Engineer: The target is an endonuclease with this sequence: MTISSWFIYILQCADKTYYTGITTDLDRRVEEHNSSAKGARYTRAKRPVRLVYSEPCDNRSEASKREHQIKKLTRSQKEGLVVGG

The starting minibinder is: SMSREEKIFSAVADVLLRVEYMRRDGLSRREIADRAIEDFDEAAREMGFRSYEEVRELAEREGEPKYGPLAVEAVRRFRRTVEELAAQ

The predicted pose of the binder on its target:
Amino acid sequence: MTISSWFIYILQCADKTYYTGITTDLDRRVEEHNSSAKGARYTRAKRPVRLVYSEPCDNRSEASKREHQIKKLTRSQKEGLVVGG
Amino acid sequence: SMSREEKIFSAVADVLLRVEYMRRDGLSRREIADRAIEDFDEAAREMGFRSYEEVRELAEREGEPKYGPLAVEAVRRFRRTVEELAAQ
């Protein structure tokens, strides 16, 4: 069993739009998005946000590739990940 | 195992490659700059720093004797890239 140090995640913003990112610590990053100046400009404008999907990844490079794939999905496809996750 | 210099260099290379993907995907320059900083911030935390800002400040202050020439130049290149993107 491999313990991953990286996650790809999807947040749902207050306006129901999705934000995709990668992180080493899901809880810390969600908290930053909701309450810190270190949150992304996009999500700061649309607080509160909720974690609606995550998946682990073995390393930063793979997480980056996966994030890129997920960002290209349509909204309907992303909703499929969220329900299936 | 990778040295700190190599880790910083590799992290910058990864993020700059993603900048190119974002350009091809048509994201605005401001969005690309924001995302690049966010992505490098996560890499910095993996390496034991608090943030991109800390890496930049330390590389500037301590320089090549502490971090090596490849890491210092990588951080300078990253900074130039994001500042140029944000200048629009």

What is the site like?

Analyst: The target offers aromatic surfaces at Trp6, Tyr19 and Tyr42, among basic residues such as Arg28, Arg29, Arg41 and Arg60 and the acidic Glu32 and Glu67. The binder faces it with its first two helices. All structures and binding effects here come from computation, not measurement.

Engineer: The first trial makes E38A, E42D and E46Q in the binder's second helix. Glu38 touches the target's Tyr19 and Arg29, Glu42 its Trp6, Thr23, Thr24, Arg28 and Arg29, and Glu46 its Trp6 and Arg60. Evaluate the effect on affinity.

Analyst: Predicted affinity decreases, and no reliable pose emerges. Removing two carboxylates and shortening another probably weakens the pairing with the target's arginines. The starting design remains the parent sequence, the best so far.

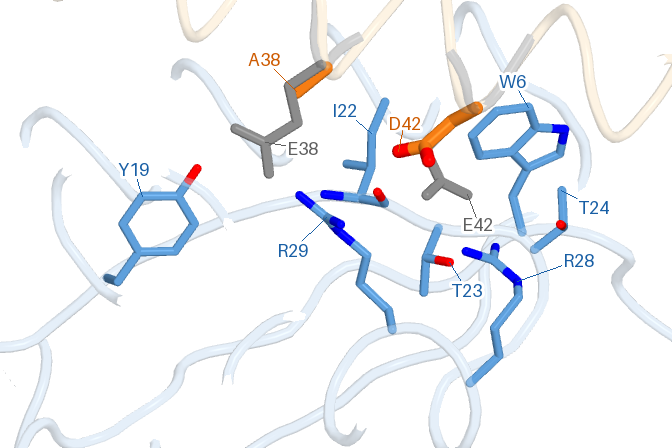
E42D and E38A laid onto the parent's pose near target Trp6, Tyr19, Thr23 and Arg29, with old side chains gray, new ones orange and target residues blue. The close-ups each come from a single predicted structure, whose polar contacts are dashed; some don't hold up in repeat predictions, and the text doesn't count them.

Engineer: Binder Arg18 and Arg35 both form salt bridges with target Glu67, and Arg35 also lies against target Tyr19. Ala43 grazes the target, and Val72 makes no steady contact. True or false: R18A, R35E, A43L and V72A together would favor binding.

Analyst: False; they are predicted to disfavor it, leaving the placement uncertain. Target Glu67 would lose both partners and face a like charge, which may be the cause.

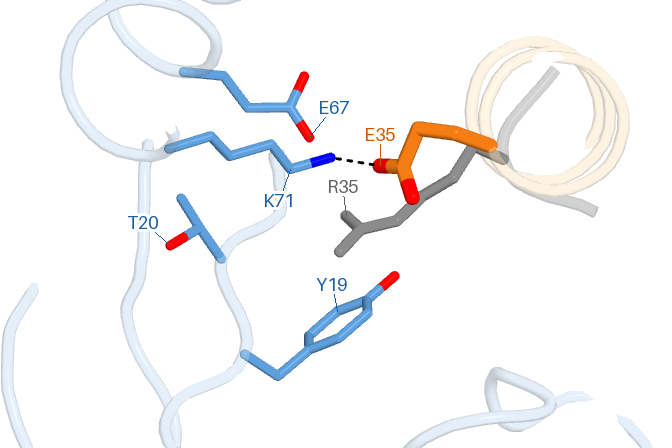
R35E with target Tyr19, Thr20, Glu67 and Lys71.

Engineer: Binder Asp34 pairs with target Arg41, and Arg35 also hydrogen-bonds to the target's Thr20 backbone. Would a D34E, R35H variant bind less well than the parent sequence?

Analyst: Yes, less well in the prediction, with no dependable pose. Histidine is shorter than arginine and mostly neutral, so the Glu67 salt bridge may be lost without compensation.

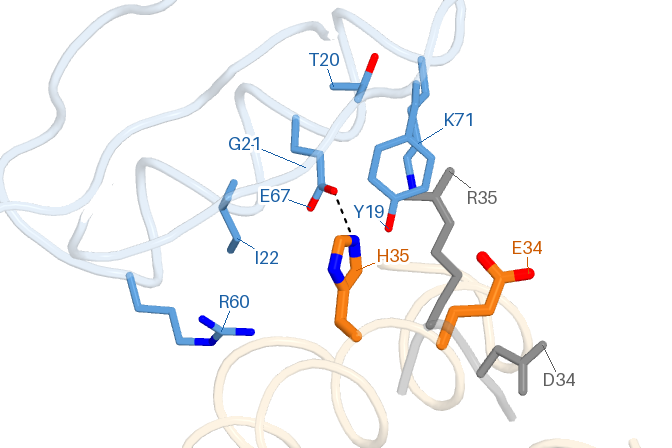
R35H and D34E with target Tyr19, Thr20 and Glu67.

Engineer: Binder Asp14 pairs with target Arg60, Glu42 with target Arg28 and Arg29, and Arg50, in a loop, brushes target Lys38. Briefly: D14A, E42N, R50K and binding?

Analyst: They impair predicted binding, and the binder finds no clear position. Two acids facing arginines become neutral, a plausible cost.

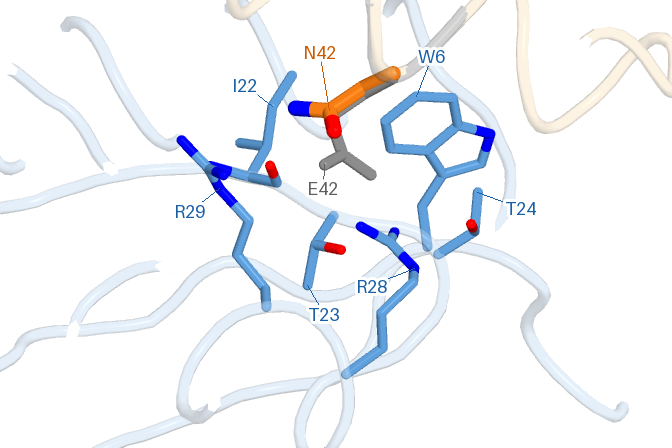
E42N laid onto the parent's pose near target Thr23, Thr24, Arg28 and Arg29.

Engineer: Binder Ala11 just reaches target Arg60, Arg18 meets target Ser64 and Glu67, and Glu38 hydrogen-bonds to target Tyr19. How do A11W, R18Y and E38F alter recognition?

Analyst: Predicted recognition worsens, and the docking is uncertain. Three large rings may crowd the interface while giving up salt bridges.

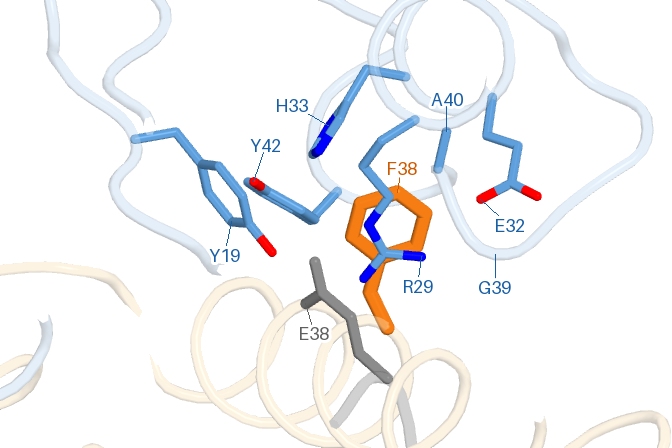
E38F with target Tyr19, Arg29, His33 and Tyr42.

Engineer: Evaluate D34Q, R35F and E46K, which replace the binder's partners for target Arg41, Glu67 and Arg60, respectively.

Analyst: Computed affinity decreases, without a trustworthy pose. None of those salt bridges could persist, and binder Lys46 would probably repel target Arg60.

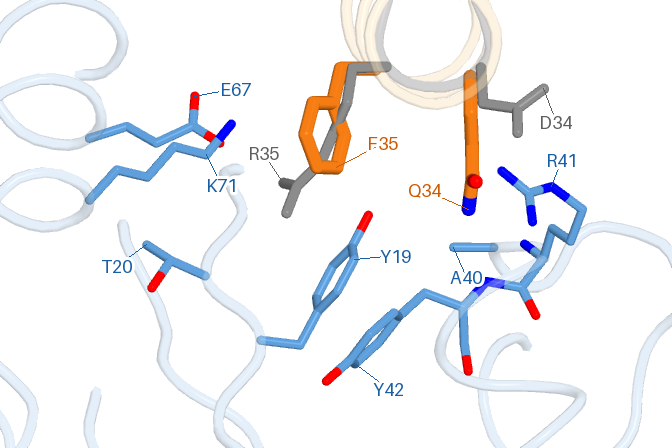
R35F and D34Q laid onto the parent's pose near target Tyr19, Arg41 and Glu67.

Engineer: Binder Tyr21 rests on target His68, and Glu38 on target Tyr19 and Arg29. True or false: Y21F with E38P would favor binding.

Analyst: False; the pair is expected to disfavor it, and no firm pose appears. Proline lacks the backbone NH that a helix needs, so it may distort the binder's second helix.

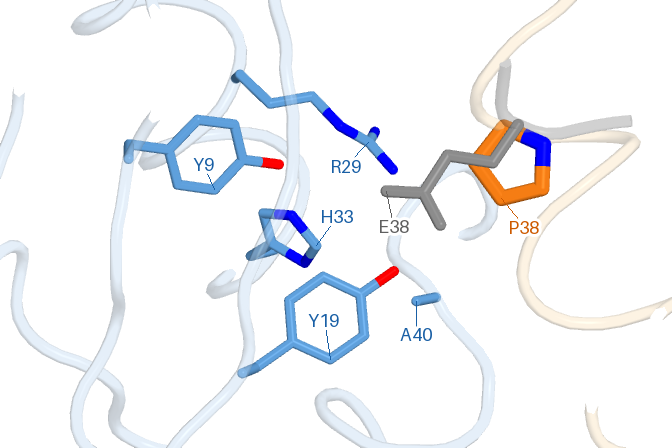
E38P laid onto the parent's pose near target Tyr19, Arg29 and His33.

Engineer: Binder Asp14 and Arg35 pair with target Arg60 and Glu67. Would D14Q with R35V bind less well?

Analyst: Yes, the modelled binding is weaker and its geometry unresolved. Both charges disappear, and valine, short and poorly suited to helices, probably offers target Tyr19 little.

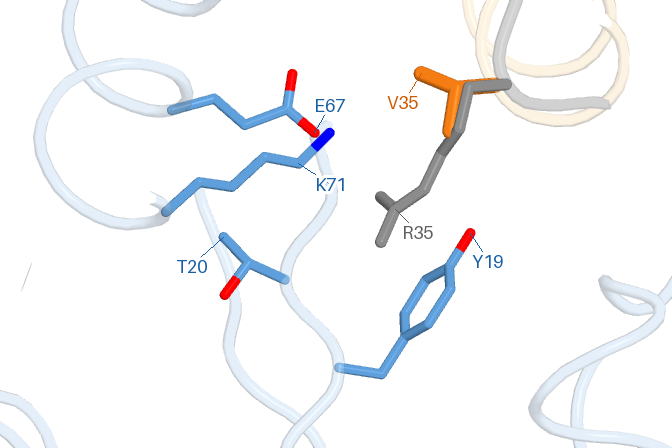
R35V laid onto the parent's pose near target Tyr19, Thr20 and Glu67.

Engineer: Briefly: D14W, E38A and binding? The old side chains pair with target Arg60 and Arg29.

Analyst: They impair it in the prediction, with no settled arrangement. Whatever the tryptophan offers here apparently does not cover the loss of two salt bridges.

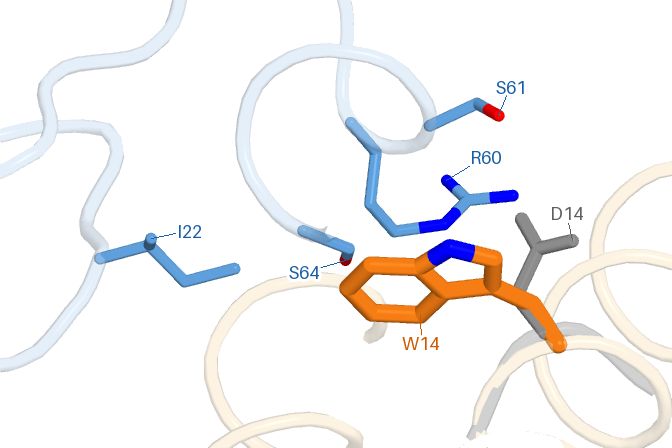
D14W laid onto the parent's pose near target Ile22, Arg60 and Ser64.

Engineer: How do Y21H, D34Y, E42N and E46I alter recognition? Binder Tyr21 touches target His68, and the three acids engage target Arg41, Arg28, Arg29 and Arg60.

Analyst: Modelled recognition worsens, and the pose is unreliable. Stripping three negative charges from a helix that faces arginines is the likely reason.

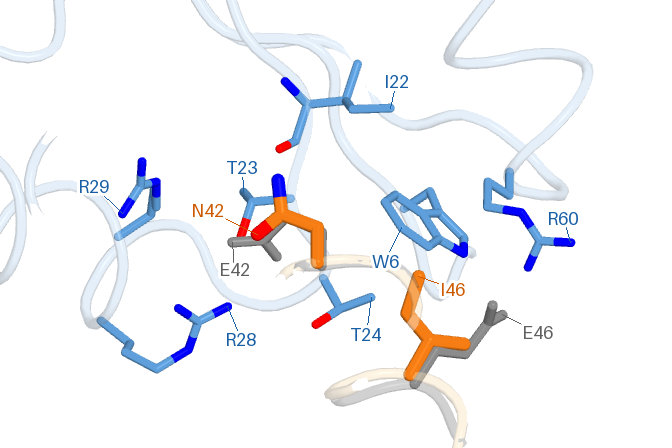
E42N and E46I laid onto the parent's pose near target Trp6, Thr23, Arg28 and Arg60.

Engineer: Binder Arg30 lies against target Arg41 despite their like charges, Asp34 pairs with that same arginine, and Glu46 contacts target Trp6 and Arg60. Evaluate R30W, D34E and E46H.

Analyst: Expected affinity decreases, and no convincing complex forms. Losing the carboxylate at binder position 46 may outweigh any relief from repulsion, though the changes cannot be separated.

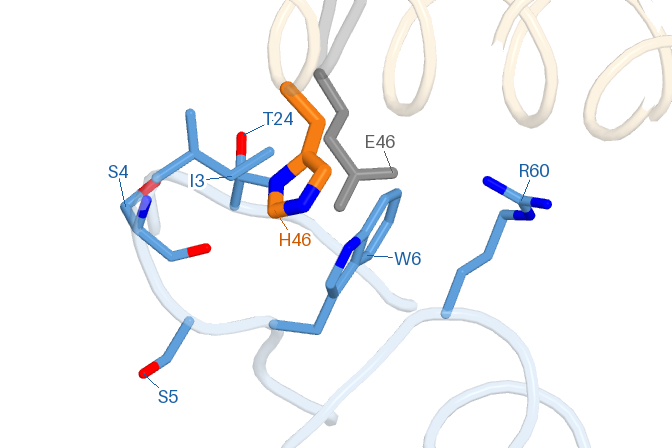
E46H with target Ser5, Trp6, Thr24 and Arg60.

Engineer: True or false: D34K, R35L, E38K and E42D would favor binding. The old residues form salt bridges with target Arg41, Glu67, Arg29 and Arg28.

Analyst: False; predicted binding suffers and the placement is doubtful. The two lysines would bring positive charge toward target arginines, probably turning attraction into repulsion.

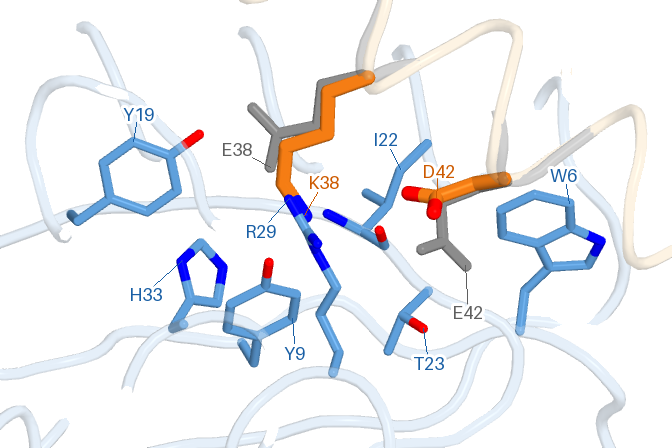
E42D and E38K laid onto the parent's pose near target Trp6, Tyr19, Thr23 and Arg29.

Engineer: Binder Asp14 pairs with target Arg60, Glu31 skims target Arg41, and Arg35 and Glu38 both touch target Tyr19 while pairing with Glu67 and Arg29. Would D14W, E31W, R35H and E38A bind less well?

Analyst: No, this variant is predicted to bind far better, and it becomes the parent sequence. Binder Trp14 lies against target Trp6, Ile22, Arg60 and Ser64, and Trp31 against target Tyr19 and Tyr42. His35 packs against and hydrogen-bonds to target Tyr19, while Ala38 hardly reaches Arg29. Several salt bridges go, as does binder Tyr21's contact with His68, so broad aromatic packing seems to more than repay them. D14W with E38A, and R35H with D34E, fare worse in earlier predictions, which suggests that Trp31 or the combination matters; no variant isolates it.

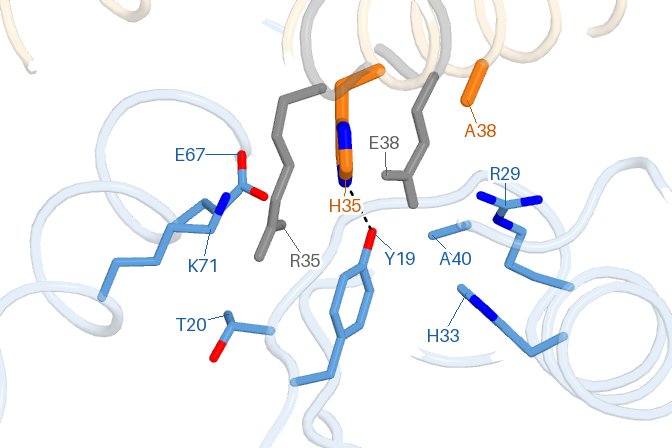
R35H and E38A with target Tyr19, Arg29 and Glu67.

Engineer: Briefly: R4E, E46D, L70R and binding? Binder Glu46 contacts target Trp6 and Arg60, while Arg4 and Leu70 have no lasting contact.

Analyst: They improve predicted binding, and all are carried forward. Binder Asp46 keeps the hydrogen bond and packing with target Trp6 but loses the Arg60 salt bridge, and Glu4 and Arg70 stay out of contact. Binder His35 also loses its packing on target Tyr19, and Arg45 its salt bridge to target Glu32. The contacts do not explain the gain.

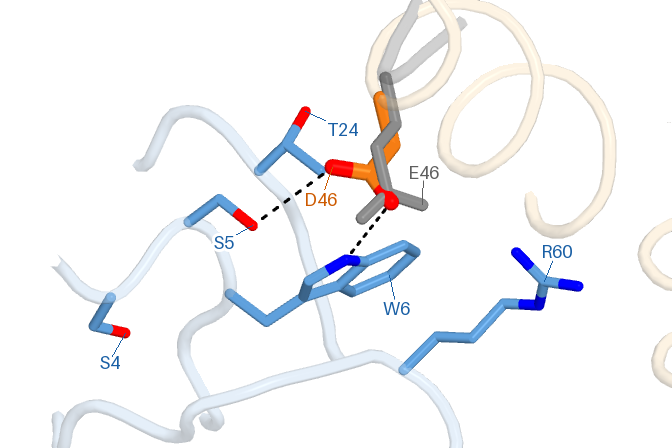
E46D with target Ser5, Trp6, Thr24 and Arg60.

Engineer: Binder Ser10 now hydrogen-bonds to target Arg60, and Arg45 lies along target Arg28, near Lys38. How do S10T and R45K alter recognition?

Analyst: Predicted recognition worsens greatly and the pose becomes uncertain, so neither is kept. Threonine's extra methyl could disturb the hydrogen bonding, or lysine may keep the repulsion without arginine's flat, stackable end. Either could make these conservative changes costly.

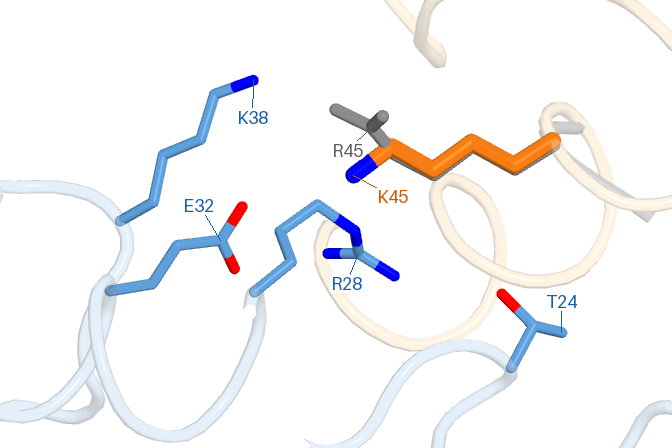
R45K laid onto the parent's pose near target Arg28, Glu32 and Lys38.

Engineer: Evaluate R18E with D46E. Binder Arg18 hydrogen-bonds to target Ser64 and pairs with Glu67, and Asp46 holds target Trp6.

Analyst: Computed affinity decreases sharply, and the parent sequence stands. The binder docks differently, with Glu18 at target Tyr19, His33 and Arg29, and Glu46 at target Thr17 and Arg75. Glu46 is compatible with the earlier pose, so repulsion between binder Glu18 and target Glu67 is the likelier cause.

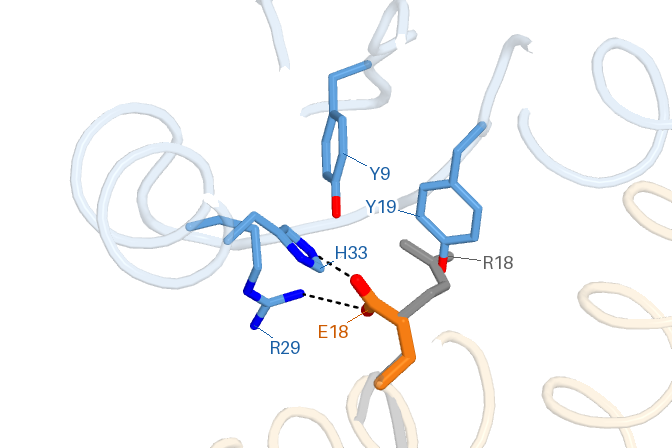
R18E with target Tyr19, Arg29 and His33, the old binder laid onto the variant's pose.

Engineer: Binder Arg24 makes no steady contact, and Asp34 pairs with target Arg41. True or false: R24E with D34E would favor binding.

Analyst: True, as predicted, and this becomes the parent sequence. Binder Glu34 packs against target Ala40 and Arg41, hydrogen-bonds to the Arg41 backbone and pairs with Arg44. Trp14 gains a hydrogen bond to target Arg60's backbone. Glutamate's extra reach plausibly helps, though Glu24, still out of contact, may contribute by making the binder more negative. D34E also appears in two earlier losing variants, so any benefit seems to depend on context.

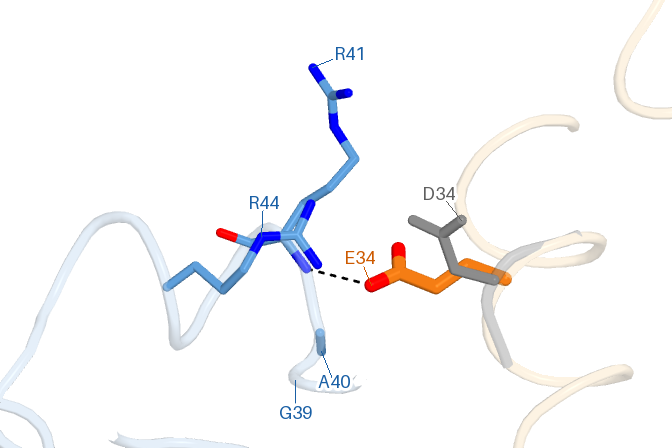
D34E with target Gly39, Ala40, Arg41 and Arg44.

Engineer: Binder Ala11 grazes target Arg60, Trp14 spans target Trp6, Ile22, Arg60 and Ser64, and Arg45 rests on target Arg28. Would A11E, W14H and R45W bind less well?

Analyst: Yes, far less well by prediction, with no credible pose, so they are dropped. Histidine probably covers too little of the patch that Trp14 occupies, and a bulky tryptophan may fit poorly beside target Arg28.

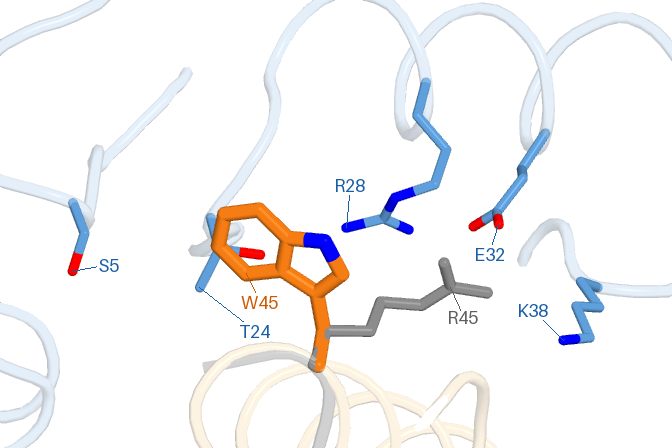
R45W laid onto the parent's pose near target Arg28, Glu32 and Lys38.

Engineer: Which design is best overall?

Analyst: The one carrying R4E, D14W, R24E, E31W, D34E, R35H, E38A, E46D and L70R. It is predicted to bind far better than the start, with a confidently modelled interface. Its sequence is: SMSEEEKIFSAVAWVLLRVEYMREDGLSRRWIAEHAIADFDEAARDMGFRSYEEVRELAEREGEPKYGPRAVEAVRRFRRTVEELAAQ

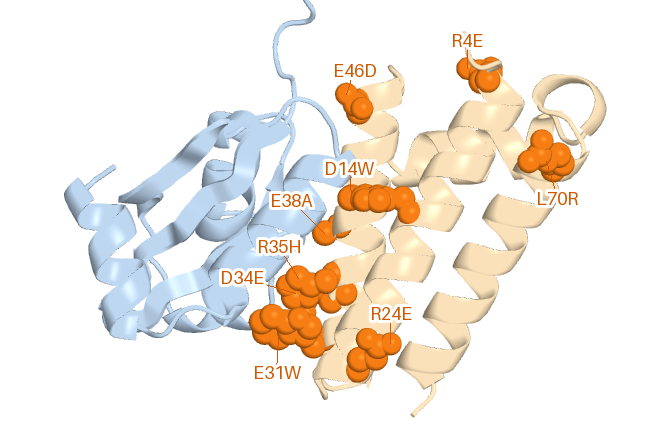
The final complex, target pale blue and binder pale orange, with side chains that differ from the start as orange spheres.

Engineer: What does this target want from a binder?

Analyst: The predictions favor aromatic packing surrounded by well-placed polar groups. Binder Trp14 covers the target's Trp6, Ile22 and Arg60 patch, and Trp31 meets its Tyr19 and Tyr42, accompanied by a hydrogen-bonding His35 and a small Ala38. They favor acids at binder positions 34, 42 and 46: glutamate reaching target Arg44, glutamate engaging Thr23, Thr24 and Arg28, and aspartate at Ser5 and Trp6. Binder Asp41 and Glu53 pair with target Lys38. Worth retaining are binder Arg18 opposite Glu67, Ser10 at Arg60 and Arg45 along Arg28.

The predictions disfavor reversing charges in salt bridges, removing several without enough new packing, placing proline in the second helix and shrinking Trp14. Every trial combines changes, so these preferences are inferences about combinations, and a change that loses in one setting can belong to a better design in another.